# Designing a minibinder against Prp

The target is the ribosomal processing cysteine protease Prp from Aerococcaceae.

Target sequence: MIKIKGQVDTKGAIRQLELSGHAGAGEYGEDIVCAAVSSQVISVENSLERLVGLPYDVQVDEVAGGYLKLTVPACSNKQQEHDAQVLLRHLVYALEVLADNYPEFIHLKINQAK

Starting binder: SARLPGESEEEREARREKRARRRLAVAEGMAGDMESYLEKGLAKTPEGKAAVAFLRFAALFIIAQVKADYEGLPDEVKALVERLNALQREVDAQ

Folding the sequences together gives this model.
């Protein structure tokens, strides 16, 4: 089971994605879905840096494996903030599509600040 | 590439290398999954062969992302690509 937690601020901006259970020798079918999720996340991480120029924070659990936390702070540059949010909305949408099609393997939850 | 506030070039390089190594570890995990299919006899069926082929493609895609972002691990990249191809050849032989 891949668990994905998203955090959205009061303005609707995506600020954090936390993923667990995406690494390791998997059950049949789960390893394919995990590979798809990892490919999407890594591509967007690269795009945030290469296309937007926005730094990001990634935490890696080196002992347990299979943990990733992507944190994207708000940017005062309006164009940069807009471009980052388009990429992050794309990622959440792509992960929602995977979760809808593979609910046995992916659980996605988006938490909004009040 | 984006540089964090106050980050030296040495600090930026170390951060990029750490990220590249993390991403390579993800791809190495996929090679381990391919190997597990072989060890468990799961690659003898059409479904198992398709799964191994997808794992190899996903790993190669991630390796391409690593190379596009950071060129400092050429030996590690080469070794992993060779391992993926060798595992695929073993699957093809079944």
């Amino acid at each position: 089971m891949i668990k994905i937690k998203g955090q959205v601020d009061t303005k609707g901006a995506i600020r954090q994605l936390e993923l667990s259970g995406h690494a390791g020798a998997g059950e049949y079918g789960e390893d394919i879905v995990c590979a798809a999720v990892s490919s999407q996340v890594i591509s967007v991480e690269n795009s945030l840096e290469r296309l937007v120029g926005l730094p990001y924070d990634v935490q890696v659990d080196e002992v347990a494996g299979g943990y990733l936390k992507l944190t994207v702070p708000a940017c005062s540059n309006k164009q940069q903030e807009h471009d980052a949010q388009v990429l992050l909305r794309h990622l959440v949408y792509a992960l929602e599509v995977l979760a809808d099609n593979y609910p046995e393997f992916i659980h996605l939850k988006i938490n909004q600040a009040k | 590439s984006a540089r964090l506030p106050g980050e030296s070039e040495e600090e930026r390089e170390a951060r990029r290398e750490k990220r590249a190594r993390r991403r390579l570890a993800v791809a190495e995990g996929m090679a381990g999954d391919m190997e597990s299919y072989l060890e468990k006899g799961l690659a003898k069926t059409p479904e198992g062969k398709a799964a191994v082929a997808f794992l190899r493609f996903a790993a190669l895609f991630i390796i391409a992302q690593v190379k596009a972002d950071y060129e400092g691990l050429p030996d590690e990249v080469k070794a992993l690509v060779e391992r993926l191809n060798a595992l695929q050849r073993e699957v093809d032989a079944q």

All structures and binding effects here are computed, not measured, and may be mistaken.

## 1. Positions 22 and 65

Would R to E at position 22 plus Q to A at position 65 improve the starting binder? In helix 1, R22 forms a salt bridge with target E45 and touches V60; in helix 2, Q65 touches target I42 and hydrogen-bonds to N46.

No, a setback is predicted, so the start remains the parent, the design that further replacements build on. The variant cannot be placed reliably on the target. Repulsion from E45 or lost bonding to N46 could be responsible.

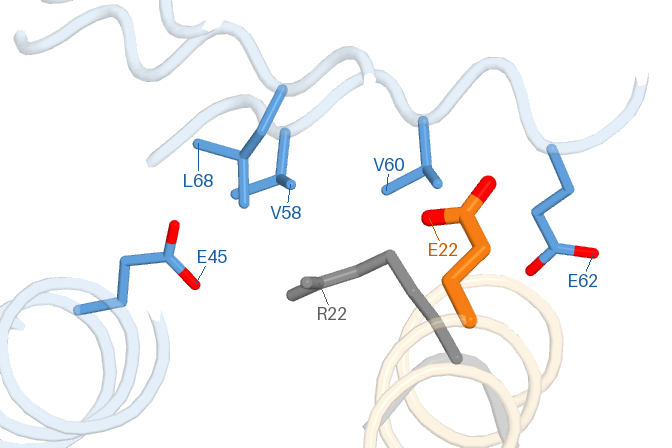
R to E at binder position 22, with the old side chain gray, the new one orange, and target E45, V58 and V60 blue. Dashes in these pictures mark polar contacts in a single prediction; the text goes by what most predictions agree on, which may be fewer bonds.

## 2. Position 1

Is S to E at position 1, a loop residue resting against target E49, favourable or unfavourable for binding?

Unfavourable, by prediction, and the parent stays. No dependable bound arrangement emerges, perhaps because the new glutamate and E49 repel each other.

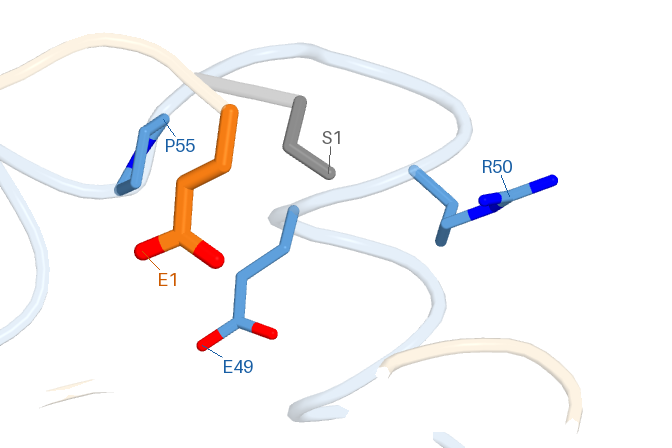
S to E at binder position 1, with target E49, R50 and P55.

## 3. Positions 51 and 68

What do A to G at position 51 and A to Y at position 68 do to the complex's strength? Both lie in helix 2, where A51 touches target I32 and A68 makes a backbone hydrogen bond to target R50.

Nothing notable is predicted, and neither is kept. G51 only grazes I32, while Y68 lies against R50. Small gains and losses may cancel.

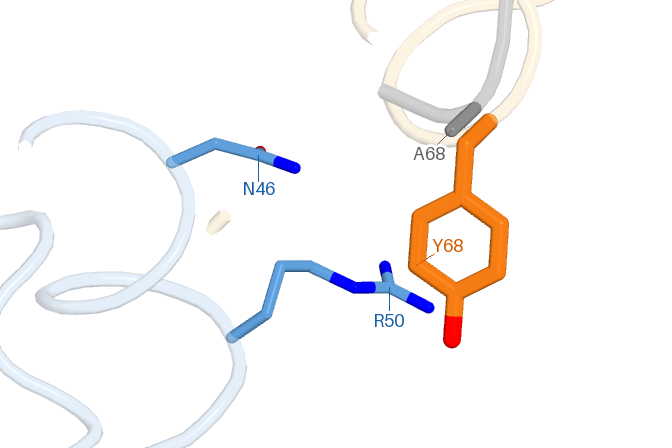
A to Y at binder position 68, with target N46 and R50.

## 4. Position 54

Is F to E at position 54 a gain, a loss or neutral? This helix 2 ring sits against target I32, A35 and A36.

Neutral for predicted binding, so the parent stands. E54 retains only I32, but binder A58 now meets A35, which may compensate.

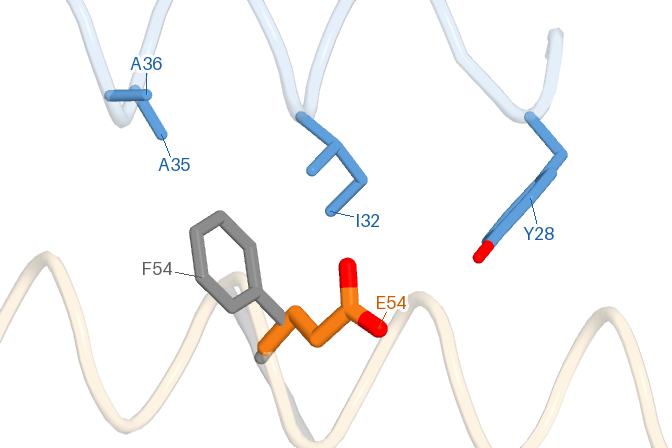
F to E at binder position 54, with target I32, A35 and A36.

## 5. Position 4

L to I at position 4, where the loop brushes target P55: keep or toss?

Either, as modelled binding is unaffected; the parent stays. I4 makes no lasting target contact, and there was probably little to lose.

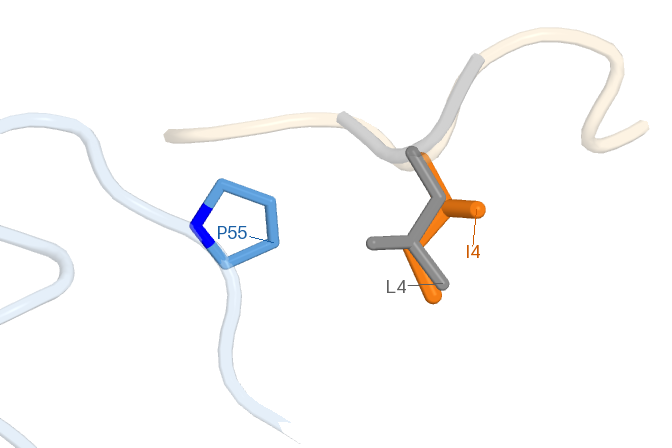
L to I at binder position 4, with target P55.

## 6. Position 19

Would R to N at position 19 improve on the parent? This helix 1 arginine pairs with target E49 and both touches and hydrogen-bonds to Y56.

No, the prediction is a lateral change, and it is not adopted. The shorter N19 loses the salt bridge and hardly reaches Y56, suggesting those contacts are dispensable here.

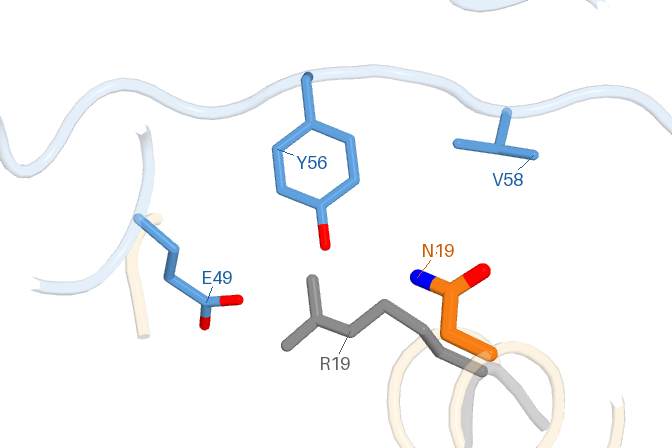
R to N at binder position 19, with target E49 and Y56.

## 7. Positions 30 and 54

Are M to Q at position 30 and F to Y at position 54 together favourable or unfavourable? M30, in helix 1, touches target A35, while F54 covers target I32, A35 and A36.

Neither; predicted binding looks unchanged, and the parent remains. Q30 still reaches A35, and Y54 keeps only I32. This patch seems to tolerate some polarity.

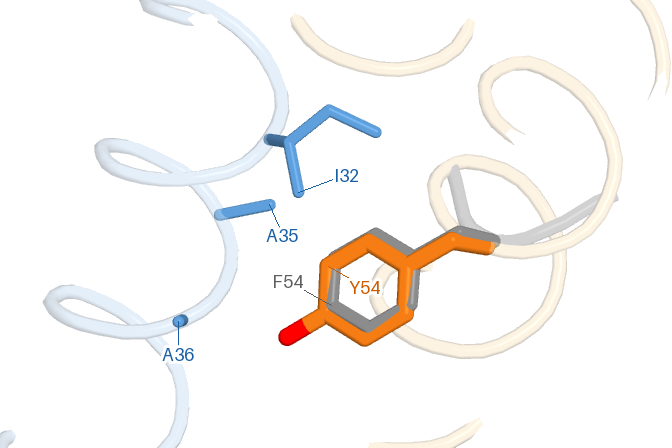
F to Y at binder position 54, with target I32, A35 and A36.

## 8. Position 37

What does Y to R at position 37 do to the complex? This helix 1 tyrosine leans on target Y28 and D31, hydrogen-bonding to the latter.

It strengthens the modelled complex, and this design becomes the parent. R37 still touches Y28 and forms a salt bridge with D31, while binder L55 gains target I32. A positive charge likely suits the aspartate better than a neutral hydroxyl does.

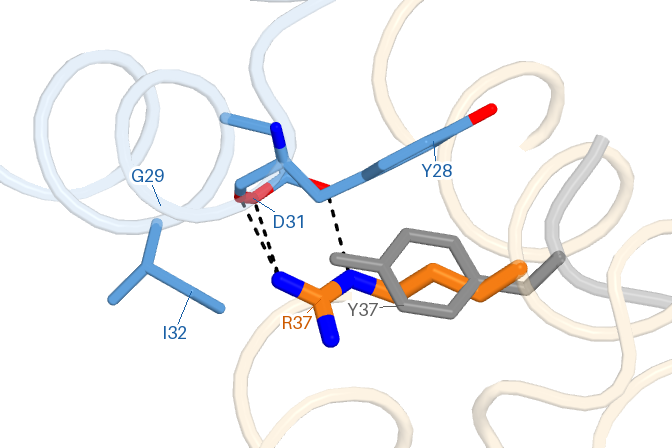
Y to R at binder position 37, with target Y28 and D31.

## 9. Positions 4 and 23

Is L to F at position 4 with R to H at position 23 a gain, a loss or neutral? L4 skims target P55. R23, in helix 1, touches target I42, pairs with E45 and hydrogen-bonds to N46 and Y56.

A predicted gain, and both carry forward. F4 lies across target L54, P55 and Y56, while H23 keeps I42 and hydrogen-bonds to E45. Binder R15 also gains a salt bridge with target E49. The broad phenyl ring may anchor the loop, though neither replacement is tested alone.

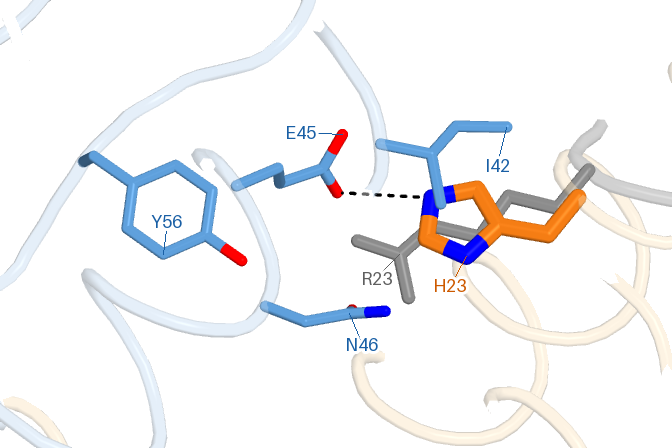
R to H at binder position 23, with target I42, E45, N46 and Y56.

## 10. Positions 30 and 37

M to F at position 30 with R to Y at position 37: keep or toss? M30 contacts target A35, and R37 pairs with target D31.

Toss; binding is expected to worsen. F30 reaches target C34 as well as A35, and Y37 touches and hydrogen-bonds to target Y28 and D31. Losing the salt bridge is a plausible cause, given design 8, but F30 may contribute.

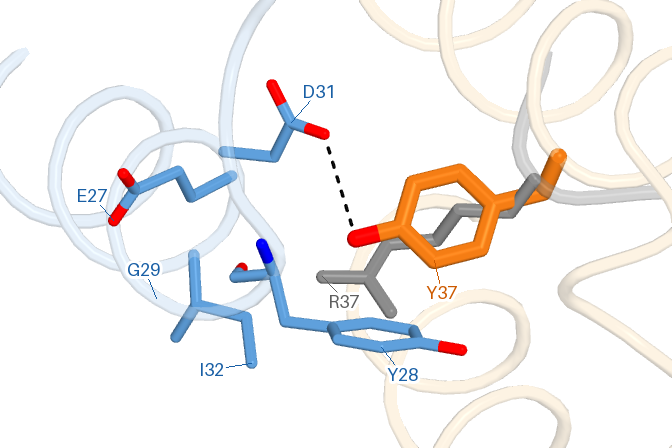
R to Y at binder position 37, with target Y28 and D31.

## 11. Position 54

Would F to I at position 54 improve the binder? In the current parent, the ring contacts just target I32.

No, it is a sideways move in predicted binding, so F54 stays. I54 also meets I32, a contact that apparently needs no aromatic ring.

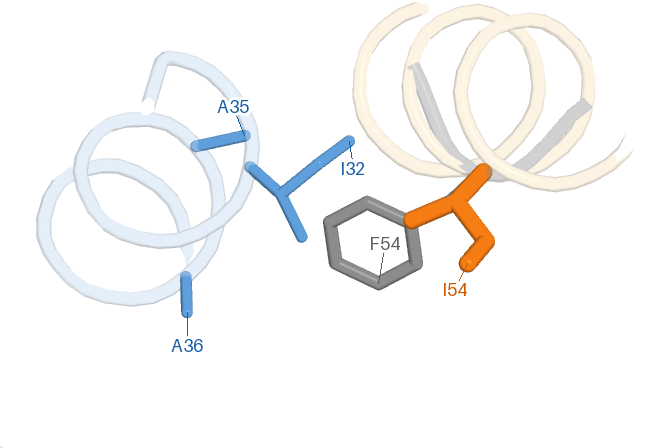
F to I at binder position 54, with target I32, A35 and A36.

## 12. Position 42

Is L to K at position 42, a loop site without persistent target contact, favourable or unfavourable?

Favourable in the prediction, making this the new parent. K42 has no stable contact either. Binder F54 gains target A36, and binder L55 gains target I32 as binder A51 slips from it, but these shifts do not clearly explain the benefit.

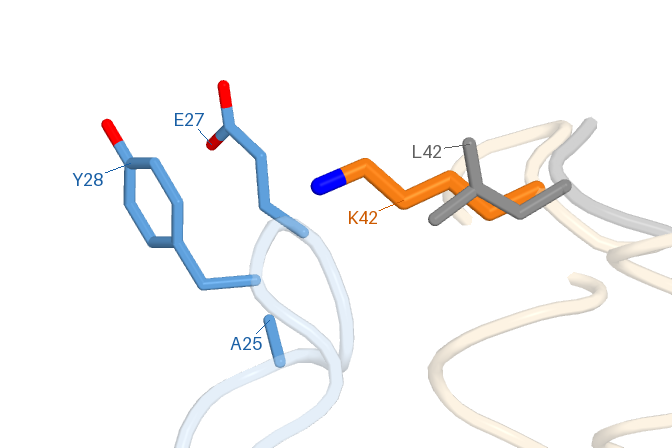
L to K at binder position 42, with target A25, E27 and Y28.

## 13. Positions 4 and 55

How do F to Q at position 4 and L to F at position 55 affect the complex's strength? F4 spans target L54, P55 and Y56; L55, in helix 2, touches target D31 and I32.

They are predicted to weaken it greatly, and both are dropped. Q4 holds only P55, while binder F55 adds target A35. Lost nonpolar packing at the loop or crowding by the new ring could be to blame.

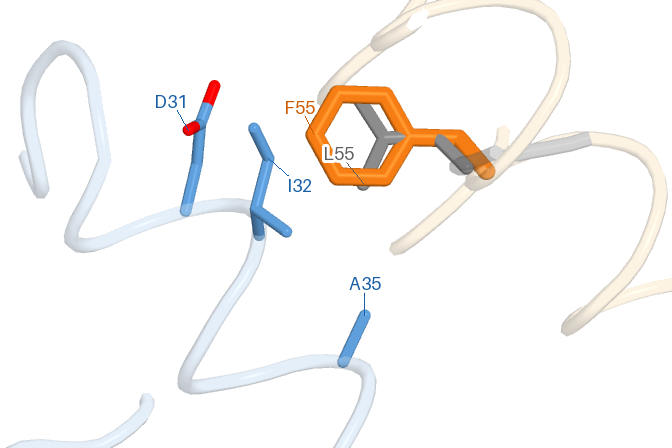
L to F at binder position 55, with target D31, I32 and A35.

## 14. Positions 36 and 51

Does S to I at position 36 with A to M at position 51 count as gain, loss or neutral? S36, in helix 1, lightly touches target A25, as A51 does target I32.

A large predicted loss, so the parent stands. I36 finds no steady partner, and M51 presses on I32. Binder F4 and P5 lose target L54 and P55, respectively. Added bulk may shift the binder's seating, though either replacement could be the cause.

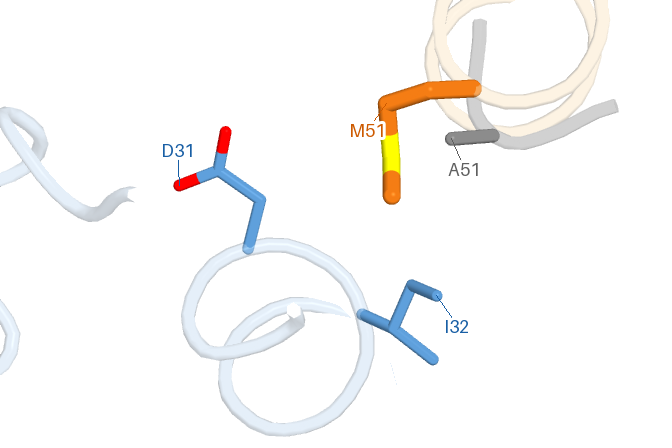
A to M at binder position 51, with target D31 and I32.

## 15. Positions 5 and 72

P to S at position 5 with G to K at position 72: keep or toss? Both are in loops, with P5 against target P55 and G72 making no regular target contact.

Keep both; computed binding improves. Neither new residue steadily engages the target, but binder A2 now meets target E49 and P55. Removing proline might let the N-terminus settle differently, or lysine might complement the acidic site from a distance.

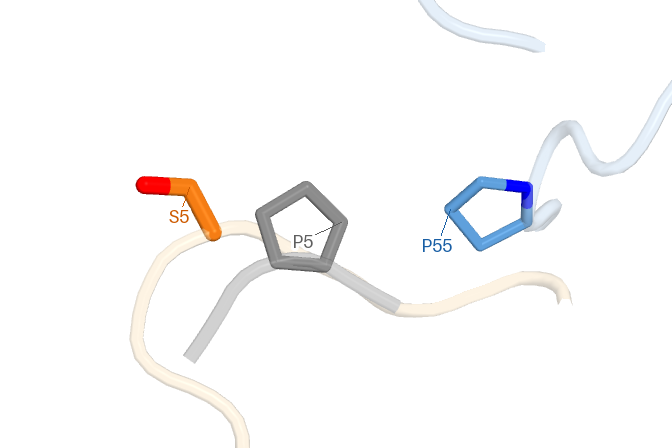
P to S at binder position 5, with target P55.

## 16. Positions 30 and 65

Would M to R at position 30 plus Q to S at position 65 improve on the parent? M30 rests on target A35, and Q65 hydrogen-bonds to target N46.

No, predicted binding suffers, and the parent is retained. R30 keeps A35 and adds a hydrogen bond to target S38, while S65 still bonds to N46. The contacts do not explain the setback.

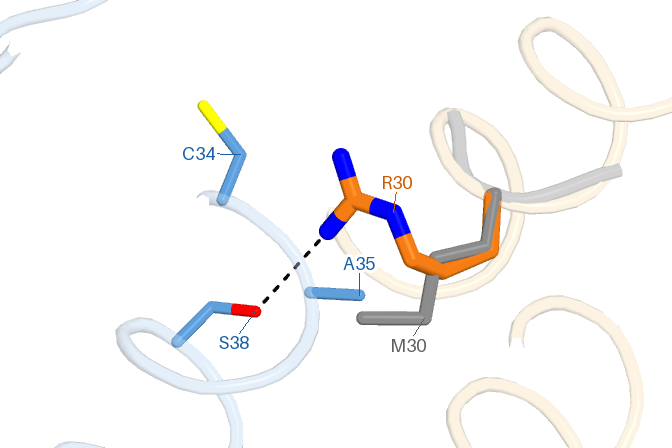
M to R at binder position 30, with target C34, A35 and S38.

## The best design

Design 15 is the best overall, with far better predicted binding than the start and a confidently modelled interface. It carries the new residues F4, S5, H23, R37, K42 and K72.

Final sequence: SARFSGESEEEREARREKRARRHLAVAEGMAGDMESRLEKGKAKTPEGKAAVAFLRFAALFIIAQVKADYEKLPDEVKALVERLNALQREVDAQ

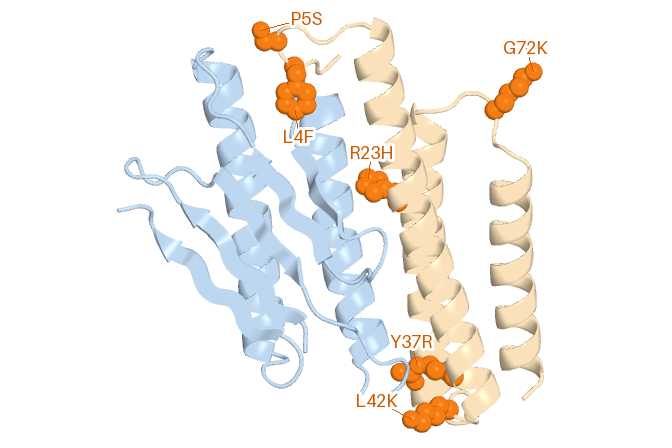
The final complex, with the target pale blue, the binder pale orange and side chains that differ from the start as orange spheres.

## What does this target want from a binder?

The predictions favour positive side chains facing the target's acidic residues. Binder R37 opposite target D31 is the clearest case. Binder R15, K18 and R22 also pair with target E49, E62 and E45, respectively, although R19 appears replaceable.

Nonpolar packing runs from binder V26 and I62 to target I42, from binder M30 to target A35, and from binder F54 and L55 to target I32. Position 54 accepts varied side chains. Binder Q65 hydrogen-bonds to target N46, and both designs that shorten it fare worse, each with another replacement.

As a pair, an aromatic ring at binder position 4, against target P55 and Y56, and histidine at 23, beside target E45, are favoured. So are binder K42 and the combination of S5 and K72, despite lacking steady contacts.

The predictions argue against glutamate at binder position 1. Less certainly, since these come from paired replacements, they discourage glutamate at 22, glutamine at 4, phenylalanine or arginine at 30, and extra bulk at 36, 51 or 55.